Mutations in an antibody Fv modelled against an acyl carrier protein

The target was an acyl carrier protein from Anaerotignum.

Target sequence: MLTELIEMIKDTFAPEVEVTGDTAIKTDLNLDSFEIINLIGMLEDKYNIDINALDIVSLITVHDICNYIENKKLS

Starting Fv, with the heavy chain (HC) and light chain (LC) each numbered sequentially: VH: DVQLQESGPSLVKPSQTLSLTCSVTGDSVTNRRWSWIRKFPGNRLEYMGYVSLSGDTSYNPSLKSRISITRDTSKNQYYLDLNSVTTEDTATYYCANLPLSYWGQGTLVTVSA VL: DIVLTQSPATLSVTPGNSVSLSCRASQSVAYSVHWYQQKSHESPRLLIKYASQRESGIPSRFRGRGRGTRFRLSINSVETEDFGMYFCQQRLSVNLTFGGGTKLEIK

All structures and outcomes reported here were computed, and none was measured experimentally.

1. HC S52K increased predicted affinity over the starting design. Ser52, in CDR-H2, had only grazed target Asp50, whereas the longer Lys52 lay against it. HC Asn31 also gained a backbone hydrogen bond to target Asn48. A positive side chain plausibly suited this acidic loop, although no salt bridge was seen. This design became the running best.

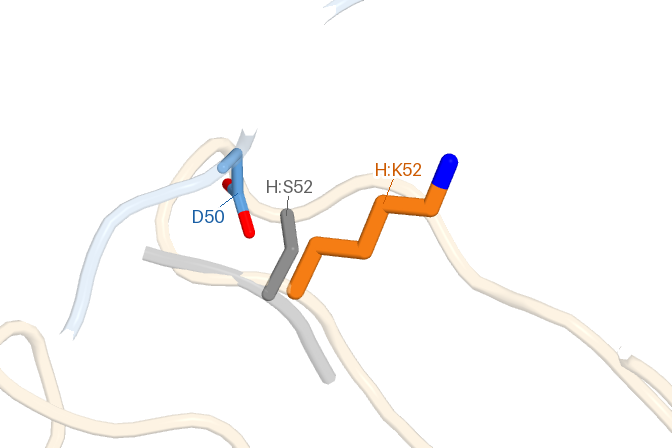
HC S52K beside target Asp50, with the old side chain in gray, the new one in orange and target residues in blue. Throughout, dashed lines are the polar contacts of just the one model drawn; the text follows the consensus of the predictions, so the two can differ.

2. LC S32E greatly reduced predicted binding. In CDR-L1, Glu32 kept the serine's backbone hydrogen bond to target Asn38 and added a side-chain bond. However, LC Ala30 and LC Tyr50 lost contact with Asn38, and the bond from HC Asn31 to target Asn48 disappeared. The new bond may have come at the expense of the surrounding fit, and the mutation was dropped.

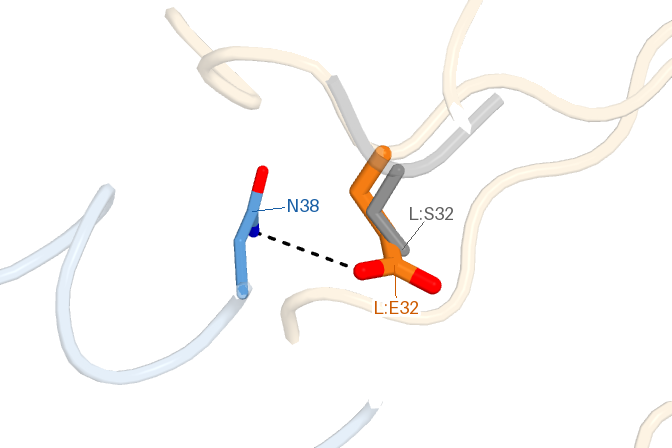
LC S32E with target Asn38.

3. With LC A30Y, predicted affinity was much lower than for the running best. Ala30 had nestled against Phe34, Glu35 and Asn38 on a target helix. Tyr30 no longer touched Asn38, and LC Tyr31 and LC Tyr50 also lost interactions with that residue. The ring probably altered how CDR-L1 sat on the helix.

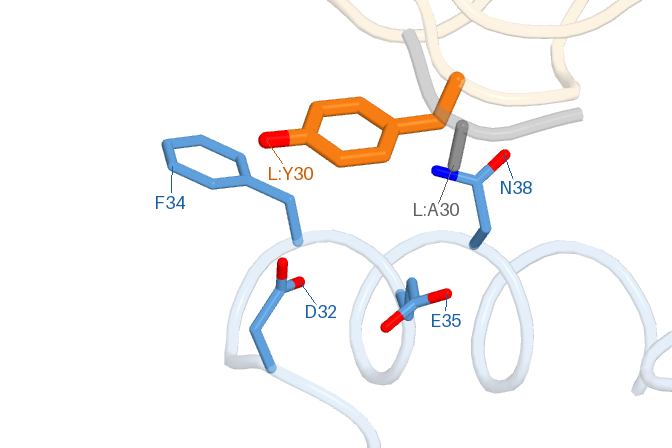
LC A30Y with target Asp32, Phe34, Glu35 and Asn38.

4. Combining LC A30Y with LC L92F also lowered predicted affinity sharply. Tyr30 now reached target Phe13 and hydrogen-bonded to Glu35, but left Phe34. In CDR-L3, Leu92 had covered target Phe34, Ile37 and Asn38, while Phe92 retained only Phe34. LC Tyr31 and LC Ser32 lost their backbone bonds to Asn38. Since A30Y had been unfavorable alone, the cost of L92F was uncertain.

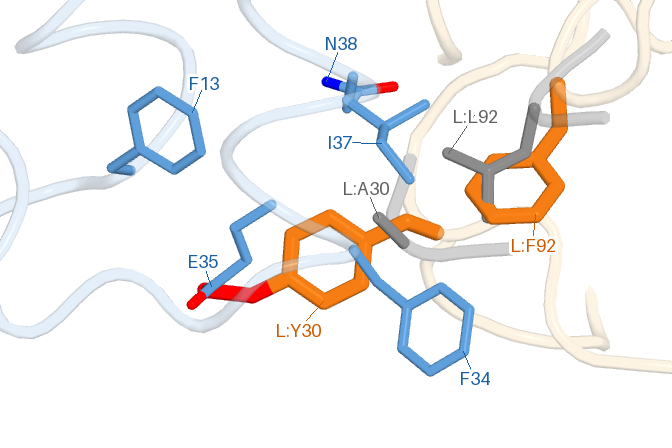
LC A30Y and LC L92F with target Phe13, Phe34, Glu35, Ile37 and Asn38.

5. The design carrying LC A30Y and LC S32E was far less likely to bind, by the model. It could not be placed reliably on the target, so its contacts were unknown. Both mutations enlarged residues facing target Asn38, and each had already reduced predicted binding separately.

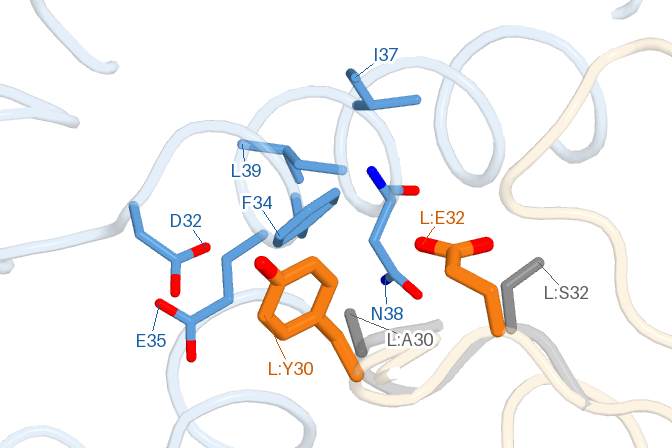
LC A30Y and LC S32E, overlaid on the earlier design's pose, with target Asp32, Phe34, Glu35, Ile37, Asn38 and Leu39.

6. HC R33F together with LC Y31F caused a large decrease in predicted affinity. No dependable complex emerged. Arg33, in CDR-H1, had formed salt bridges with target Glu44 and Asp45, which phenylalanine cannot make. Tyr31 had rested against target Thr12 and Phe13, and its mutation removed only a hydroxyl. The lost charge seemed the likelier cause, but neither mutation was tested alone.

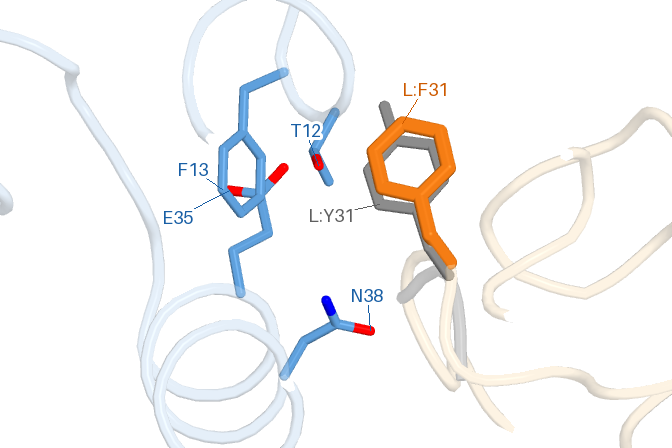
LC Y31F, overlaid on the earlier design's pose, with target Thr12, Phe13, Glu35 and Asn38.

7. Predicted binding was strongly reduced by LC A30P with LC L92A. Pro30 kept target Phe34 and gained a backbone bond to Asn38, but lost Glu35, while the shorter Ala92 no longer reached Ile37. LC Tyr31 and LC Ser32 lost their backbone bonds to Asn38. Either a stiffer CDR-L1 or thinner hydrophobic coverage could have been responsible. The running best still carried only HC S52K.

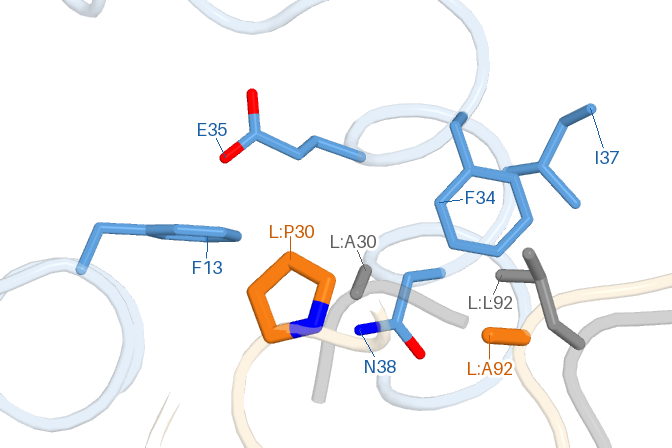
LC A30P and LC L92A with target Phe13, Phe34, Glu35, Ile37 and Asn38.

8. LC S32E paired with LC V94P increased predicted affinity. Glu32 lay against target Ile37, giving up the serine's bond to Asn38. HC Arg32 and HC Arg33 gained contact with target Asn48, and Arg33 traded its Glu44 salt bridge for a bond to that residue's backbone. Neither Val94 nor Pro94 touched the target consistently. Because S32E alone had been unfavorable in design 2, the proline made the difference in this pairing, perhaps by restraining CDR-L3, though it was never tested by itself. Both mutations joined the running best.

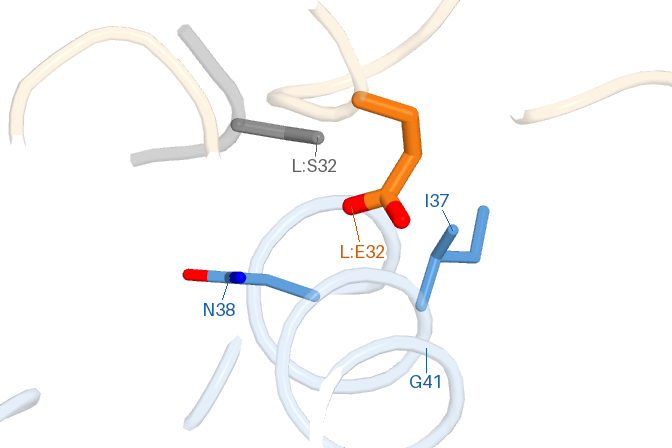
LC S32E with target Ile37, Asn38 and Gly41.

9. HC P99R made the Fv much less likely to bind, according to the model. Pro99, in CDR-H3, had sat against target Asp45, and the variant had no reliable placement. Although arginine complements aspartate in charge, HC Arg33 and LC Arg91 already served this part of the target. A long, flexible side chain may have crowded the site or changed the loop's shape.

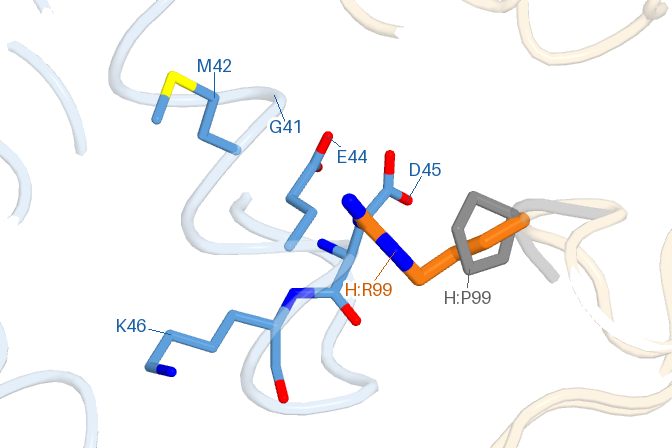
HC P99R, overlaid on the earlier design's pose, with target Gly41, Met42, Glu44, Asp45 and Lys46.

10. Predicted affinity fell steeply with LC E32D. The shorter aspartate left target Ile37 and hydrogen-bonded to Asn38, much as Glu32 had in design 2. HC Arg32 and HC Arg33 lost target Asn48, and Arg33 exchanged its salt bridge with Asp50 for one with Glu44. This suggested that an acidic residue here was favorable only when it could lie against Ile37.

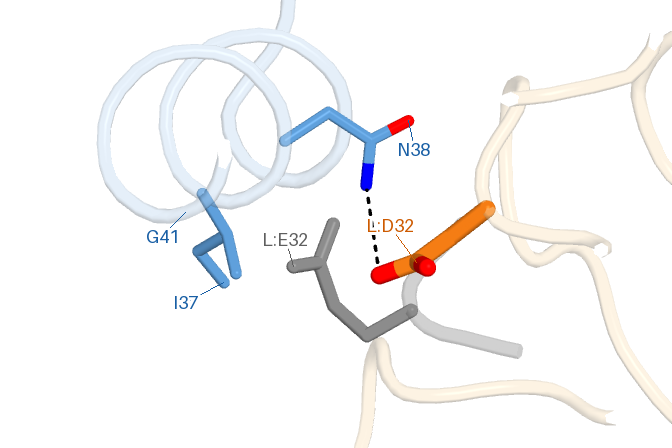
LC E32D with target Ile37, Asn38 and Gly41.

11. LC Y50L led to much lower predicted affinity, and the complex could not be modelled with confidence. In CDR-L2, Tyr50 had covered target Gly41 and Met42 while hydrogen-bonding to Asp45 and the Gly41 backbone. Leucine offered neither a hydroxyl nor a flat ring to lie over the helix at the glycine, which probably explained the loss.

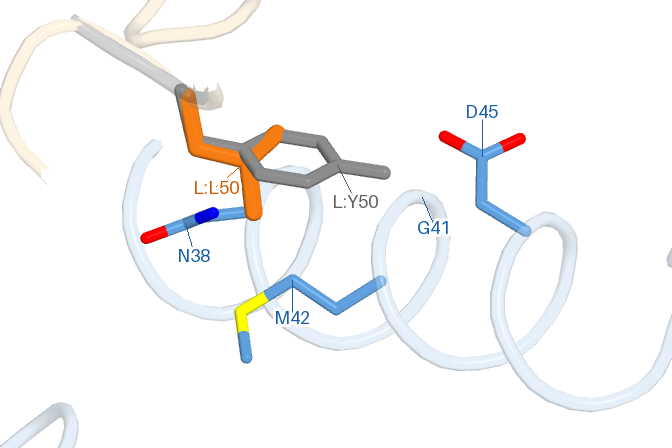
LC Y50L, overlaid on the earlier design's pose, with target Asn38, Gly41, Met42 and Asp45.

12. Introducing HC P99Y and LC R91N together severely reduced predicted binding. The position of the Fv on the target was left unresolved. Arg91, in CDR-L3, had touched target Gly41 and formed salt bridges with Glu44 and Asp45, which a short, neutral asparagine could not replace. Tyrosine also added bulk where Pro99 had met Asp45. The two effects could not be separated.

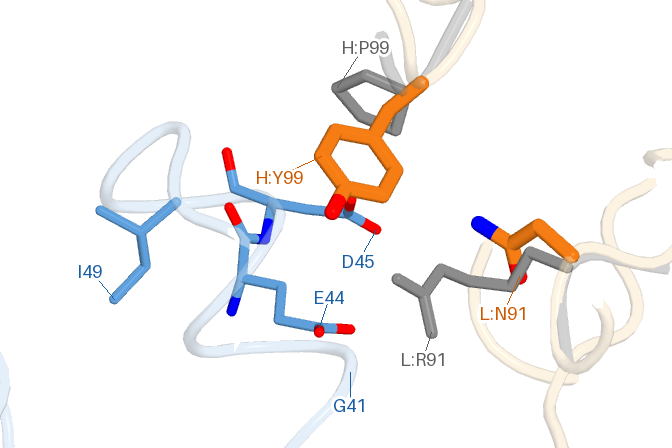
HC P99Y and LC R91N, overlaid on the earlier design's pose, with target Gly41, Glu44, Asp45 and Ile49.

13. For LC N95I, predicted affinity was far below that of the running best. Neither side chain made a lasting target contact. Elsewhere, HC Arg32 and HC Arg33 left target Asn48, and Arg33 returned to its salt bridge with Glu44. An indirect effect through CDR-L3 was possible, but the contacts did not establish a cause.

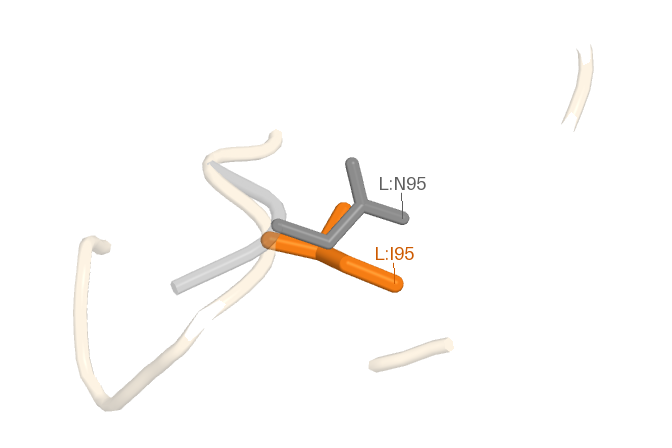
LC N95I, with the old binder overlaid on the new pose and no target residue near enough to draw.

14. HC N31L markedly decreased predicted affinity. Both asparagine and leucine merely brushed target Asn48, yet the neighboring HC Arg32 and HC Arg33 lost their contact with it, as in design 13. The polar residue may have helped position CDR-H1, although its own slight contact explained little. The running best remained design 8.

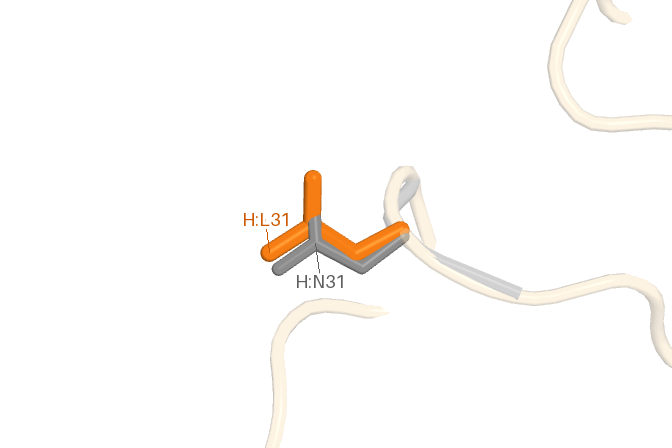
HC N31L, with the old binder overlaid on the new pose and no target residue near enough to draw.

15. With HC L98R, predicted binding was improved. Like the leucine, Arg98 in CDR-H3 made only marginal contact with target Asn48. However, HC Arg33 gained a hydrogen bond to the backbone of target Ile49, and HC Tyr50 came to rest against target Asp50. The benefit was probably indirect, through loop positioning or longer-range attraction to the acidic target. The mutation was added to the running best.

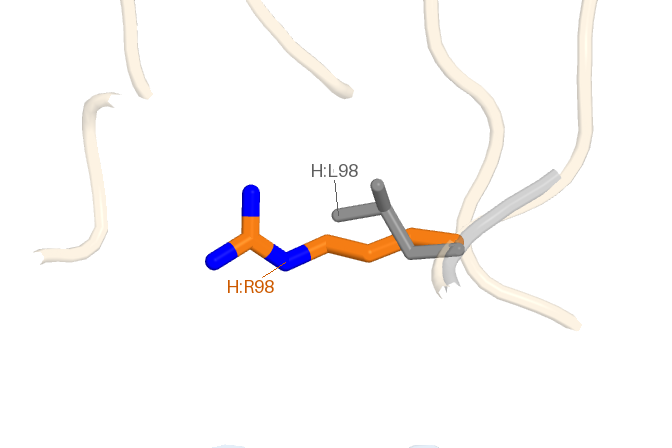
HC L98R, with no target residue near enough to draw.

16. The pair HC R32T and HC R33G gave a much lower predicted affinity. No trustworthy complex was obtained. Both arginines had touched target Asn48, and Arg33 had also formed salt bridges with Asp45 and Asp50 and bonds to the Glu44 and Ile49 backbone. Removing that network was a plausible cause, consistent with design 6, although Arg33 was never mutated alone.

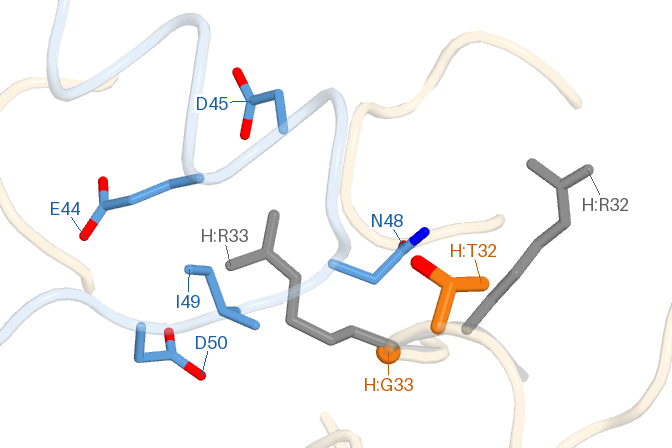
HC R32T and HC R33G, overlaid on the earlier design's pose, with target Glu44, Asp45, Asn48, Ile49 and Asp50.

17. LC R91Y left the Fv far less likely to bind, by the model. Tyr91 touched and hydrogen-bonded to target Asp45, but the arginine's salt bridges with Glu44 and Asp45 were gone, as was its contact with Gly41. A neutral hydrogen bond appeared to be a poor substitute for charge pairing here, and the mutation was not kept.

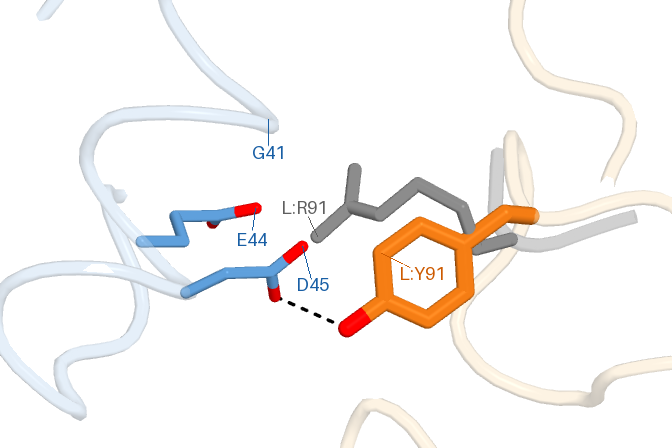
LC R91Y with target Gly41, Glu44 and Asp45.

The best design overall was design 15, which carried HC S52K, HC L98R, LC S32E and LC V94P. Its interface was modelled with confidence, and its predicted affinity was far higher than that of the starting Fv.

Final sequence: VH: DVQLQESGPSLVKPSQTLSLTCSVTGDSVTNRRWSWIRKFPGNRLEYMGYVKLSGDTSYNPSLKSRISITRDTSKNQYYLDLNSVTTEDTATYYCANRPLSYWGQGTLVTVSA VL: DIVLTQSPATLSVTPGNSVSLSCRASQSVAYEVHWYQQKSHESPRLLIKYASQRESGIPSRFRGRGRGTRFRLSINSVETEDFGMYFCQQRLSPNLTFGGGTKLEIK

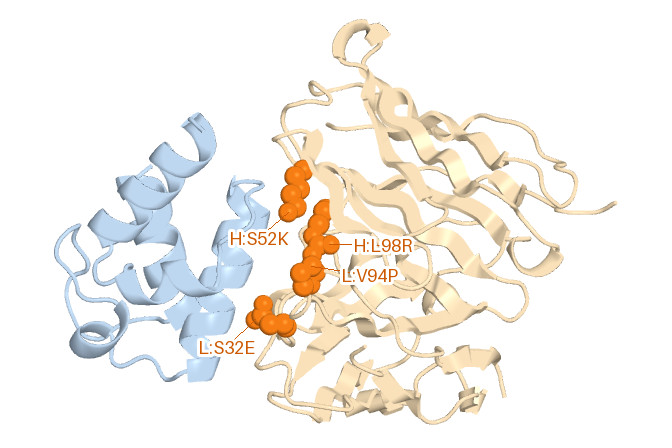
The whole final complex, with the target in pale blue, the binder in pale orange and side chains that differ from the start as orange spheres.

The predictions favored positive side chains facing the target's acidic Glu44, Asp45 and Asp50. LC Arg91 and HC Arg33 supplied the salt bridges, HC Lys52 and HC Tyr50 flanked Asp50, and HC Arg32 and HC Leu53 rested against target Asn48. Over target Gly41 and Met42, the model preferred a ring able to hydrogen-bond, LC Tyr50, with the compact HC Pro99 beside Asp45. Toward target Phe34 and Ile37, it favored a small residue at LC position 30 and glutamate at LC position 32, the latter only alongside LC Pro94.

The predictions argued against removing the salt-bridging arginines, adding bulk at LC position 30 or HC position 99, and shortening LC Glu32. Extra hydrogen bonds to target Asn38 did not ensure higher predicted affinity. Residues with little or no target contact also mattered: arginine was favored at HC position 98, and asparagine was preferred to the hydrophobic replacements tried at HC position 31 and LC position 95.